# Editing a minibinder against a mycobacterial amidohydrolase-related protein

The target is an amidohydrolase-related domain-containing protein from Mycobacterium.

Target sequence, possibly a single domain: MVPHLTQYAQRFPDVQFVIDHCGAAFDAPPGQASIDDAVAMATYANVAYKWAHAPSFLSTEPYPFGDLEPKRRRAIDAFGAERVMWASDPTMTRHRASWAENLFSIRDSSSLPEDEKALILGGTARRILKWPAPQANS

Starting binder: MDDAVIHLNLSRYFMEVKLRLLDPDMSPERLRKLAELLRDMARDFSDGDFPVDAYDADLEAIPDGDPEVHVRFRRRRR

Predicted structure:
Amino acid sequence: MVPHLTQYAQRFPDVQFVIDHCGAAFDAPPGQASIDDAVAMATYANVAYKWAHAPSFLSTEPYPFGDLEPKRRRAIDAFGAERVMWASDPTMTRHRASWAENLFSIRDSSSLPEDEKALILGGTARRILKWPAPQANS
Amino acid sequence: MDDAVIHLNLSRYFMEVKLRLLDPDMSPERLRKLAELLRDMARDFSDGDFPVDAYDADLEAIPDGDPEVHVRFRRRRR
Repeated sequence: MVPHLTQYAQRFPDVQFVIDHCGAAFDAPPGQASIDDAVAMATYANVAYKWAHAPSFLSTEPYPFGDLEPKRRRAIDAFGAERVMWASDPTMTRHRASWAENLFSIRDSSSLPEDEKALILGGTARRILKWPAPQANS
Repeated sequence: MDDAVIHLNLSRYFMEVKLRLLDPDMSPERLRKLAELLRDMARDFSDGDFPVDAYDADLEAIPDGDPEVHVRFRRRRR
């Protein structure tokens, strides 16, 4: 499946692709999805990665989800923090962590440099999704 | 890459493609290129690159007033 999708990144280099939901297969056992296929796509500069609902897909531990740290590091090392964005999709029906737990596991991580947190928690999404800059106080 | 973003959600059961249009005044040439990409992805999912064993391919679009077009293909259940 993934090899066929990499051809689109090559054929359409001026299109921005975003892999959603950590690239996790929804049919994997809870907490046991693999990110291998998604990480392999990091070689394409026009592919970005959403770290979304990771506890539900990738963790079998309670908050603060220590088993996510090496997986998150692997994704960041592969894509670069400039191509990784955190997201929370309220339409997911099987949450294993509250919105706050999802956010705080990144915001309060002692293993992530602050410049990576700033990108992952907002800067990357603003750049790639072309979100408007906040209005100036005027 | 500056006028549209394609989000991909992949599984054995479905492929979801969400096209977010960032420029409402896209040129006709750019729109044709994006349509070609979506058509190729749908064809590959339906015809061979995503073998359809027991799944149906469904196309959903959310028109009008929404900045996103959502396309979802589902594998047919046996």

Every structure and every effect on binding described here is a computer prediction, with nothing measured at the bench.

## 1. F14V and K33N

F14V with K33N leaves the binder's predicted affinity about where it was. The first edit shrinks an aromatic side chain on the second strand, and the second removes a positive charge from the helix. Neither the starting design nor this variant settles into a reliable position on the target, so there are no contacts to compare. The starting design remains the parent sequence.

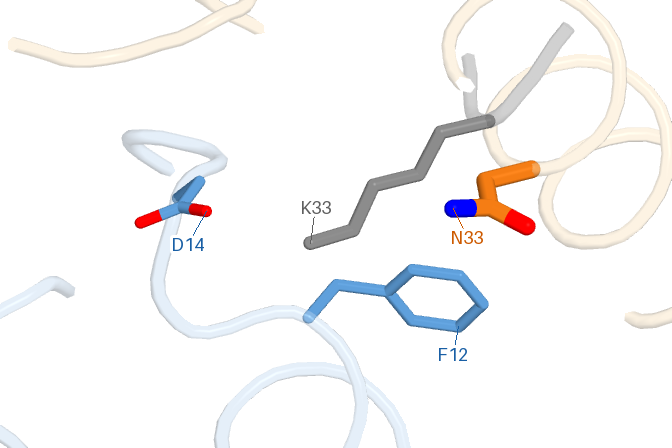
K33N near target F12 and D14, with the old side chain in gray, the new one in orange and target residues in blue. Each close-up shows one of several predicted models, with close polar atoms joined by dashes; some don't hold up in repeat predictions, and the text doesn't count them.

## 2. I6A and L10Y

When you put I6A and L10Y into the binder, predicted affinity rises sharply. A defined complex appears, with both new residues on the binder's first strand. A6 forms backbone hydrogen bonds with target Q16 and V18, as paired strands do, and rests against F17. Y10 lies against target M1, G23 and A25 and hydrogen-bonds to the backbones of G23 and F26.

Alanine may let the strands sit close, while tyrosine offers a broad ring and a hydroxyl that leucine lacks. The edits arrive together, so neither can take sole credit. This variant becomes the parent sequence.

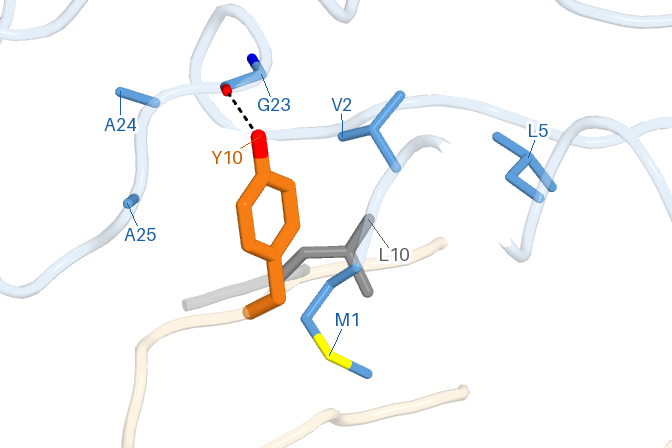
L10Y beside target M1, V2, L5, G23, A24 and A25.

## 3. A6W and K33M

There is reason to expect that A6W with K33M makes binding much weaker. The variant has no dependable docked position. In the parent sequence, binder K33 only grazes target F12, whereas A6 sits within the strand pairing. That makes the bulky tryptophan the likelier cause, and both edits are dropped.

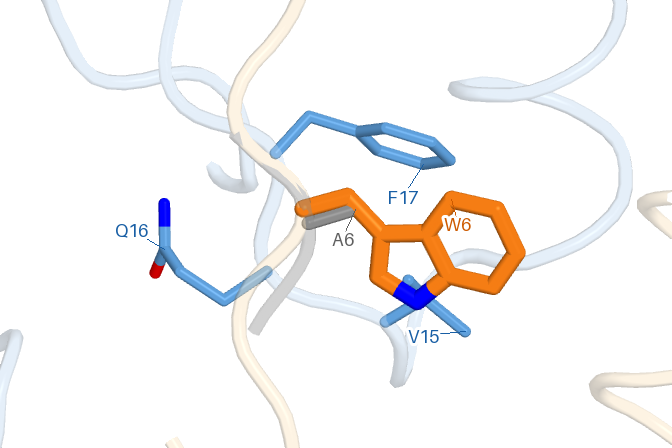
A6W next to target V15, Q16 and F17.

## 4. A6F and S11N

A6F and S11N leave the design a much weaker binder in the prediction. Binder F6 keeps the backbone bonds to target Q16 and V18 and touches V15 as well as F17. However, binder D3 loses its backbone bond to target D14. In the loop after the first strand, S11 lay against target F26 and D27, while N11 only brushes F26.

The ring may displace the start of the strand, or the loop may fit less well with asparagine. The parent sequence stays.

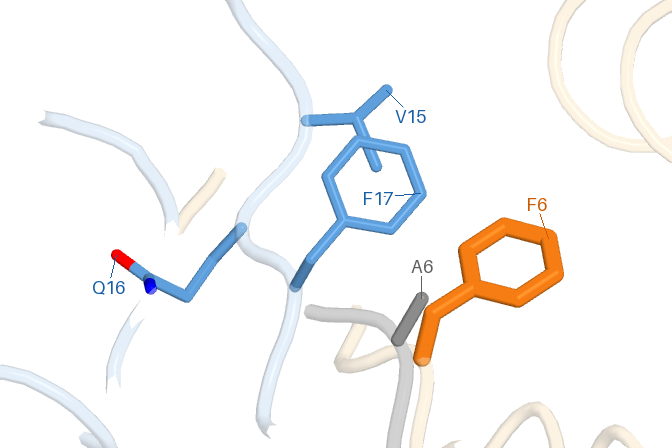
A6F alongside target V15, Q16 and F17.

## 5. A6N and Y10H

With A6N and Y10H in the binder, modelled affinity falls steeply. No reliable complex forms. Asparagine brings a larger, polar group to a spot beside the target's hydrophobic F17, and histidine lacks the reach and hydroxyl that tyrosine offers near target G23. Either could be responsible, and neither is kept.

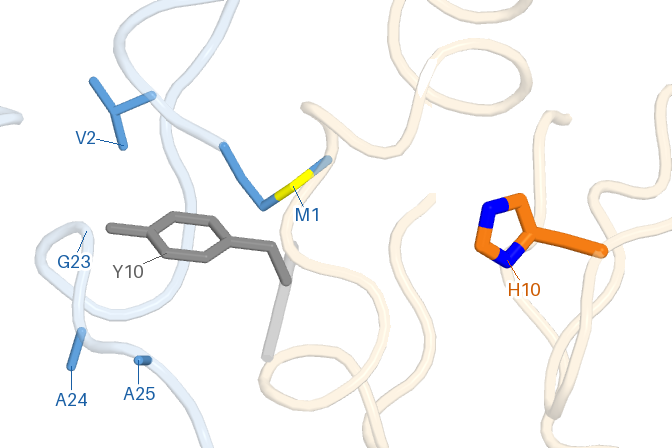
Y10H near target M1, V2, G23, A24 and A25, with the variant laid onto the earlier design's pose.

## 6. R20K and E36S

We can expect R20K with E36S to make binding neither stronger nor weaker. On the binder's second strand, R20 hydrogen-bonds to the backbone of target L129, while the shorter K20 finds no lasting partner. On the helix, S36 skims target F12 just as E36 does. The arginine's bond appears dispensable here, but with no gain the parent sequence is unchanged.

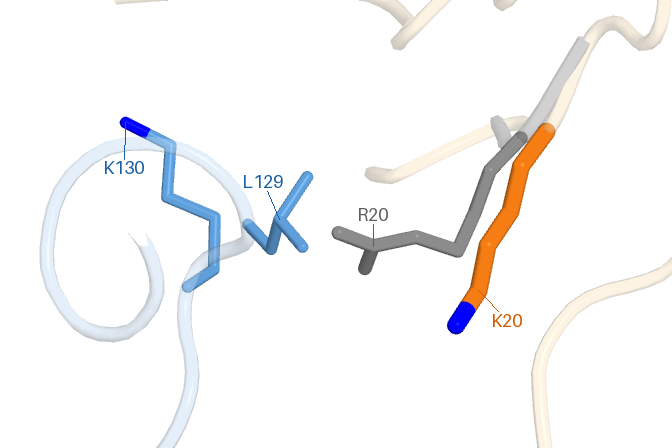
R20K near target L129 and K130.

## 7. D2H and N9A

D2H plus N9A leaves the design a stronger predicted binder. Near the binder's N-terminus, D2 gives up a salt bridge with target K130, and H2 settles against D14, V15 and Q16. Binder D3 also no longer sits close to the like charge of target D14. On the first strand, A9 only brushes target D20, H21 and F26, losing the hydrogen bond that N9 made to H21.

A plausible reading is that a less acidic tail fits better beside target D14, although the two edits are not tested apart. Both enter the parent sequence.

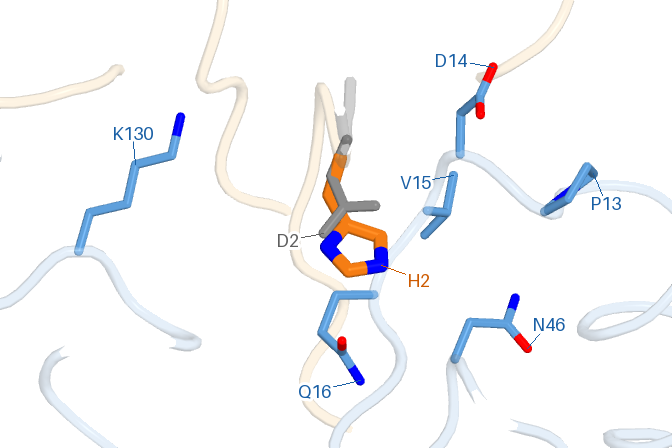
D2H among target P13, D14, V15, Q16, N46 and K130.

## 8. Y10P and D44E

Put Y10P and D44E into the binder, and predicted affinity falls. Binder Y10 covers target M1, V2, A24 and A25 and bonds to the backbones of G23 and F26. P10 manages only glancing contacts, and binder R12 loses its salt bridge and backbone bond with target D27.

On the helix, E44 keeps D44's hydrogen bonds to target Q7 and Y8 and adds one to H4. The losses therefore point toward proline, which has neither an aromatic ring nor a backbone NH. Both edits are set aside.

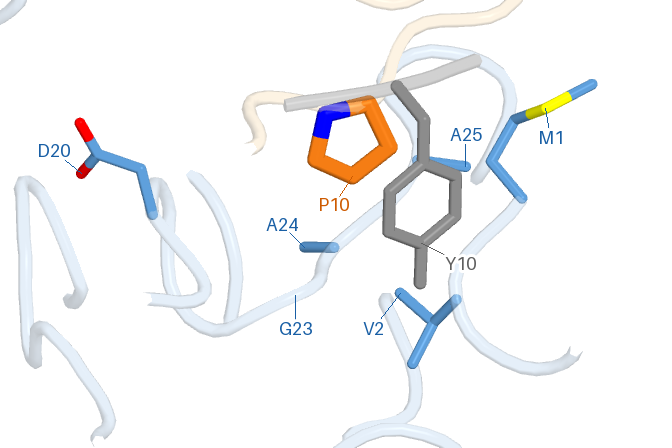
Y10P beside target M1, V2, D20, G23, A24 and A25.

## 9. V5N and D44V

The expectation for V5N with D44V is much weaker binding. The binder no longer docks convincingly. V5 is a good strand former that lies against target Q16, and asparagine suits strands less well. Valine at binder position 44 cannot make the aspartate's side-chain hydrogen bonds to target Q7 and Y8. With both the strand and the helix disturbed, the cause is ambiguous, and the parent sequence stands.

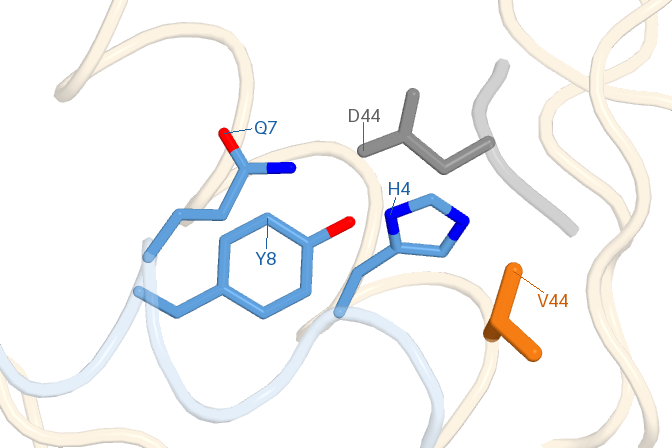
D44V near target H4, Q7 and Y8, with the variant superimposed on the earlier design's pose.

## 10. D3K and S11Y

D3K and S11Y leave the binder weaker by prediction. Binder K3 keeps the backbone bond to target D14 and leans against that residue, but forms no salt bridge with it. Binder Y11 touches target F26 without serine's contact to D27, and neighboring Y10 loses its hold on target G23 and A25. A large ring may unsettle this loop, even though binder R30 gains a salt bridge with target D14. Neither edit is carried forward.

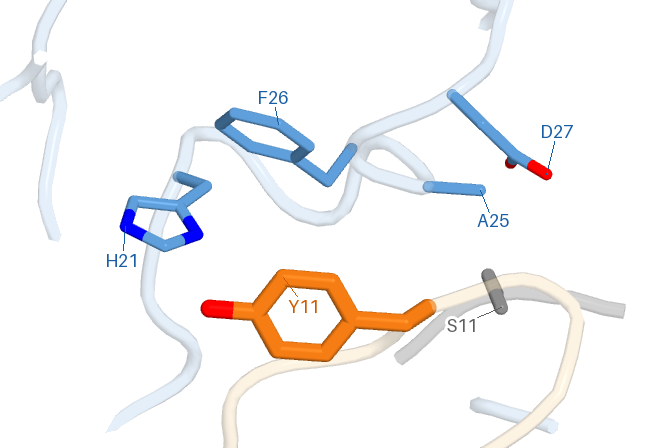
S11Y near target H21, A25, F26 and D27.

## 11. R12V and L37R

When R12V and L37R go into the binder, computed affinity drops a long way. The modelled complex becomes unreliable. Valine cannot replace the salt bridge from binder R12 to target D27. Meanwhile, arginine puts a charge where the helix's L37 nestles among target Y8, F12 and F17, an aromatic patch that suits a greasy side chain. Either change could be costly, and the parent sequence keeps both original residues.

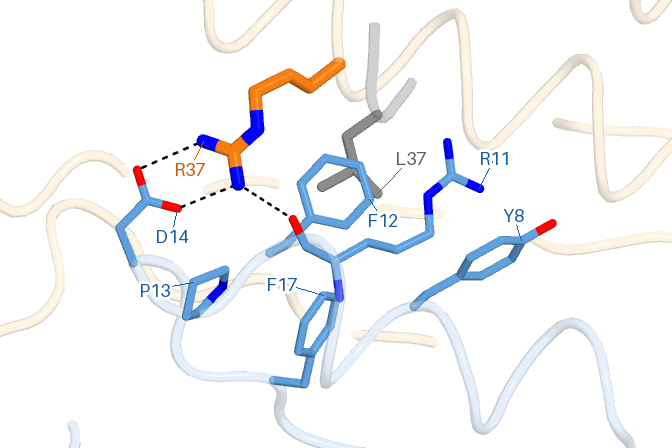
L37R among target Y8, R11, F12, P13, D14 and F17.

## 12. H7T and Y13Q

There is reason to expect that H7T with Y13Q strengthens binding. On the first strand, T7 keeps histidine's contact with target V18 and adds D20. In the loop, Y13 only grazed target D27, and Q13 has no persistent contact. The binder's N-terminal end also gains ground: its M1 meets target P132, D3 meets W131 and V5 meets I128.

Threonine's branched side chain favors strands and may help seat this whole segment, though a contribution from Q13 cannot be excluded. This variant is the new parent sequence.

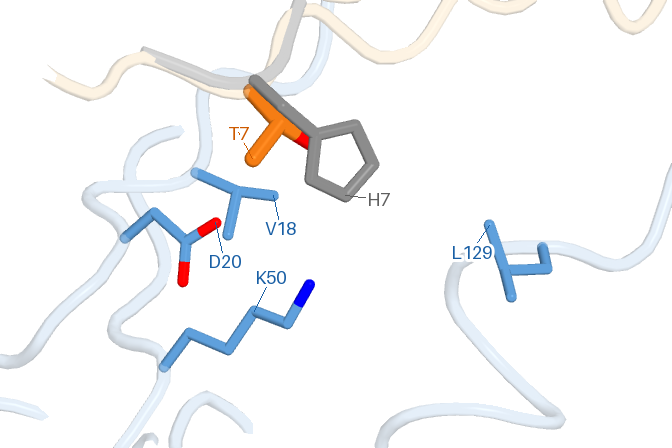
H7T beside target V18, D20, K50 and L129.

## 13. D3Q and D23E

D3Q and D23E leave the design with lower predicted affinity. Both binder aspartates sit in loops and rest against target W131, and neither replacement does, although Q3 keeps the backbone bond to target D14. Binder M1 and H2 also let go of target P132 and I128. The longer side chains may fit poorly around the target's C-terminal stretch, and a new salt bridge from binder E36 to target R11 does not make up the difference. The parent sequence is retained.

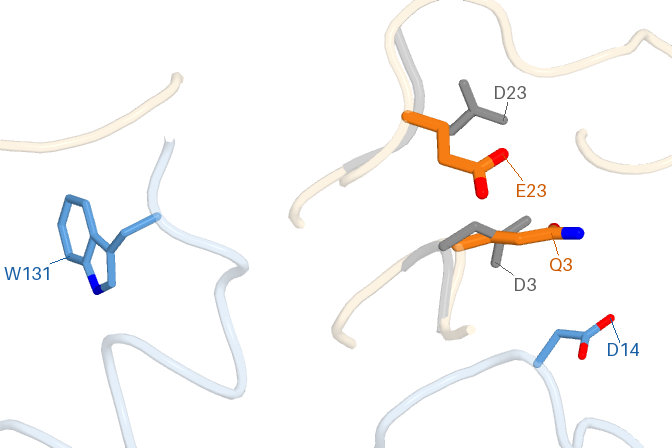
D3Q and D23E with target D14 and W131.

## 14. L37S and D40N

Once you put L37S and D40N into the binder's helix, predicted affinity falls sharply. The small, polar S37 still touches target Y8 and F12 but no longer reaches F17. Binder D40 has a salt bridge with target R11 and a backbone hydrogen bond to Y8, whereas neutral N40 only brushes Y8. The helix thus gives up hydrophobic contact and charge pairing at once, and either could matter. Both edits are discarded.

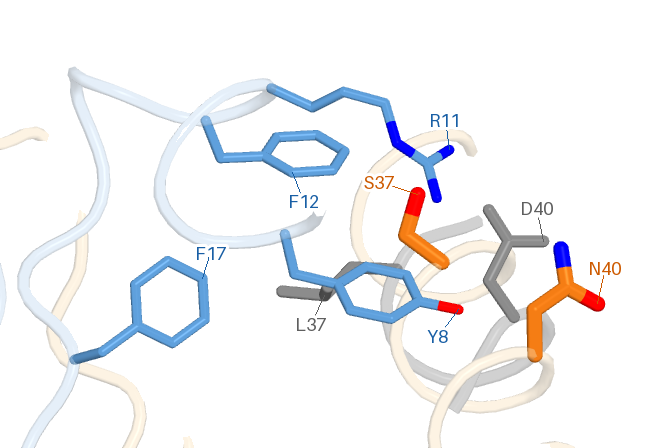
L37S and D40N facing target Y8, R11, F12 and F17.

## 15. A6Y and R30K

A6Y with R30K is expected to make binding far weaker. Binder Y6 preserves the backbone bonds to target Q16 and V18 and adds contact with V15, but binder H2 and D3 come away from target I128 and W131. On the helix, R30 had only faint contacts, and K30 has none that last.

Tryptophan, phenylalanine, asparagine and tyrosine at binder position 6 all appear in much poorer variants. Each comes with a second edit, but together they suggest there is little room beyond alanine. The parent sequence stays as it is.

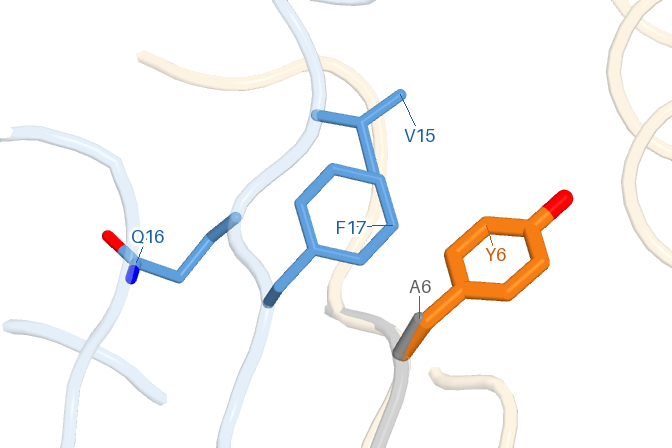
A6Y against target V15, Q16 and F17.

## 16. A4L and E36H

A4L and E36H leave the binder much weaker in the model. Locally, both add contact: binder L4 keeps its backbone bond to target Q16 and touches V15, while H36 reaches target F12, which E36 does not. Yet the binder's tail loses its hydrogen bonds to target D14 and I128 and its contact with P132. Extra bulk at the start of the strand may push the tail out of place. Neither edit is adopted.

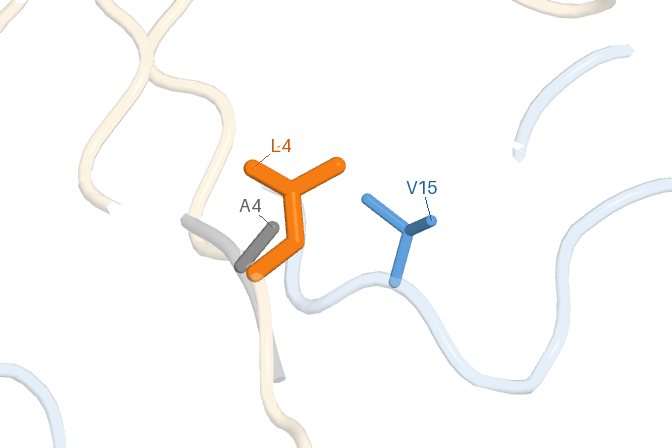
A4L next to target V15.

## 17. H2N and Y10P

With H2N and Y10P in the binder, predicted affinity goes down. Binder N2 hydrogen-bonds to target Q16 and K130 but gives up histidine's contacts with V15 and I128. Binder P10 keeps a backbone bond with target F26, while losing tyrosine's contacts with A24 and A25 and its hydrogen bond to target M1. Both variants containing P10 fare worse, consistent with a preference for tyrosine, though N2 may contribute here. The parent sequence is unchanged.

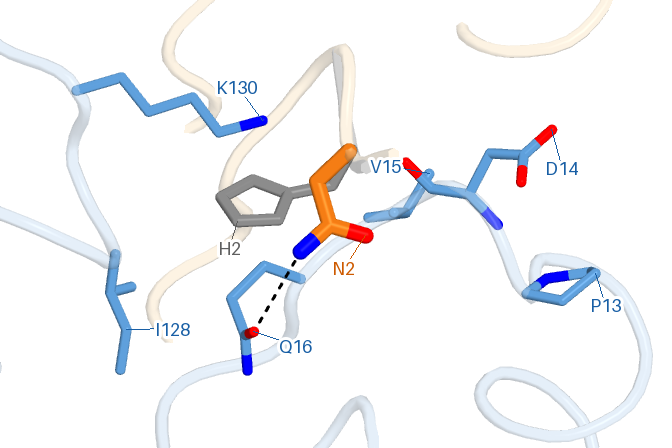
H2N among target P13, D14, V15, Q16, I128 and K130.

## 18. M1R and L37D

There is reason to expect that M1R with L37D weakens binding greatly. Binder M1 lies on target W131 and P132, whereas R1 merely skims D14. On the helix, D37 touches target F12 but loses Y8 and F17. Both edits put a charge where a hydrophobic side chain met target rings, and neither is kept. Arginine, serine and aspartate at binder position 37 all accompany large predicted losses, suggesting that this site needs a nonpolar residue.

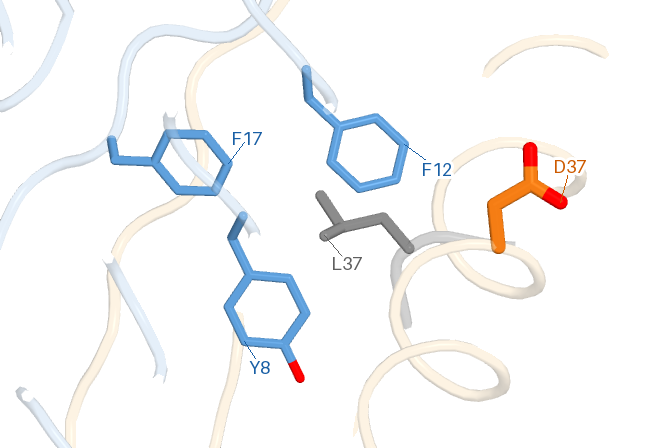
L37D facing target Y8, F12 and F17.

## What the predictions favor

The best design overall is variant 12, carrying D2H, I6A, H7T, N9A, L10Y and Y13Q. It has a confidently modelled interface and is predicted to bind far better than the starting design.

Final sequence: MHDAVATLAYSRQFMEVKLRLLDPDMSPERLRKLAELLRDMARDFSDGDFPVDAYDADLEAIPDGDPEVHVRFRRRRR

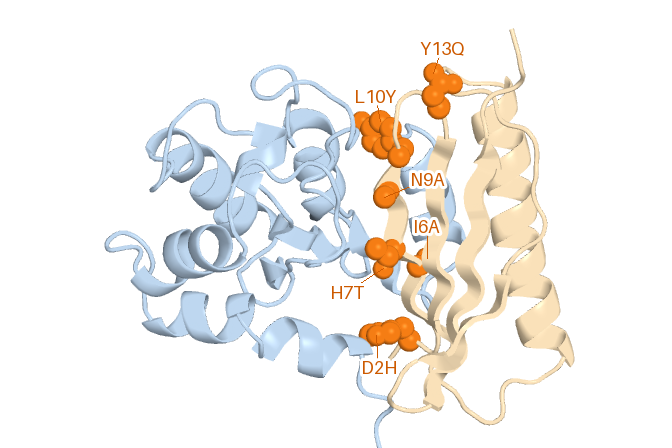
The final complex, with the target in pale blue, the binder in pale orange and side chains that differ from the start as orange spheres.

The predictions favor a binder that pairs its backbone with the target, using binder positions 3, 4, 6 and 8 along target D14 to D20. Alanine suits positions 4 and 6, with strand-friendly valine and threonine at 5 and 7. At one end of this strand, the favored binder has Y10 over target M1, A24 and A25, a small S11 beside F26, and R12 paired with D27. At the other, binder M1, H2 and D3, joined by D23, gather around target I128, W131 and P132.

The binder's helix supplies the other main surface. Its hydrophobic L37 and M41 cover the aromatic patch around target Y8 and F17, its acidic D40 pairs with target R11, and its D44 hydrogen-bonds to target Q7 and Y8.

Because every variant changes two residues, these preferences are inferences. The predictions argue against enlarging binder positions 4, 6 or 11, placing proline at 10, putting polar or charged residues at 37, or removing the charges at 12, 40 and 44. Above all, they favor side chains that leave the strand pairing and the tail's grip intact, even over ones that add contacts of their own.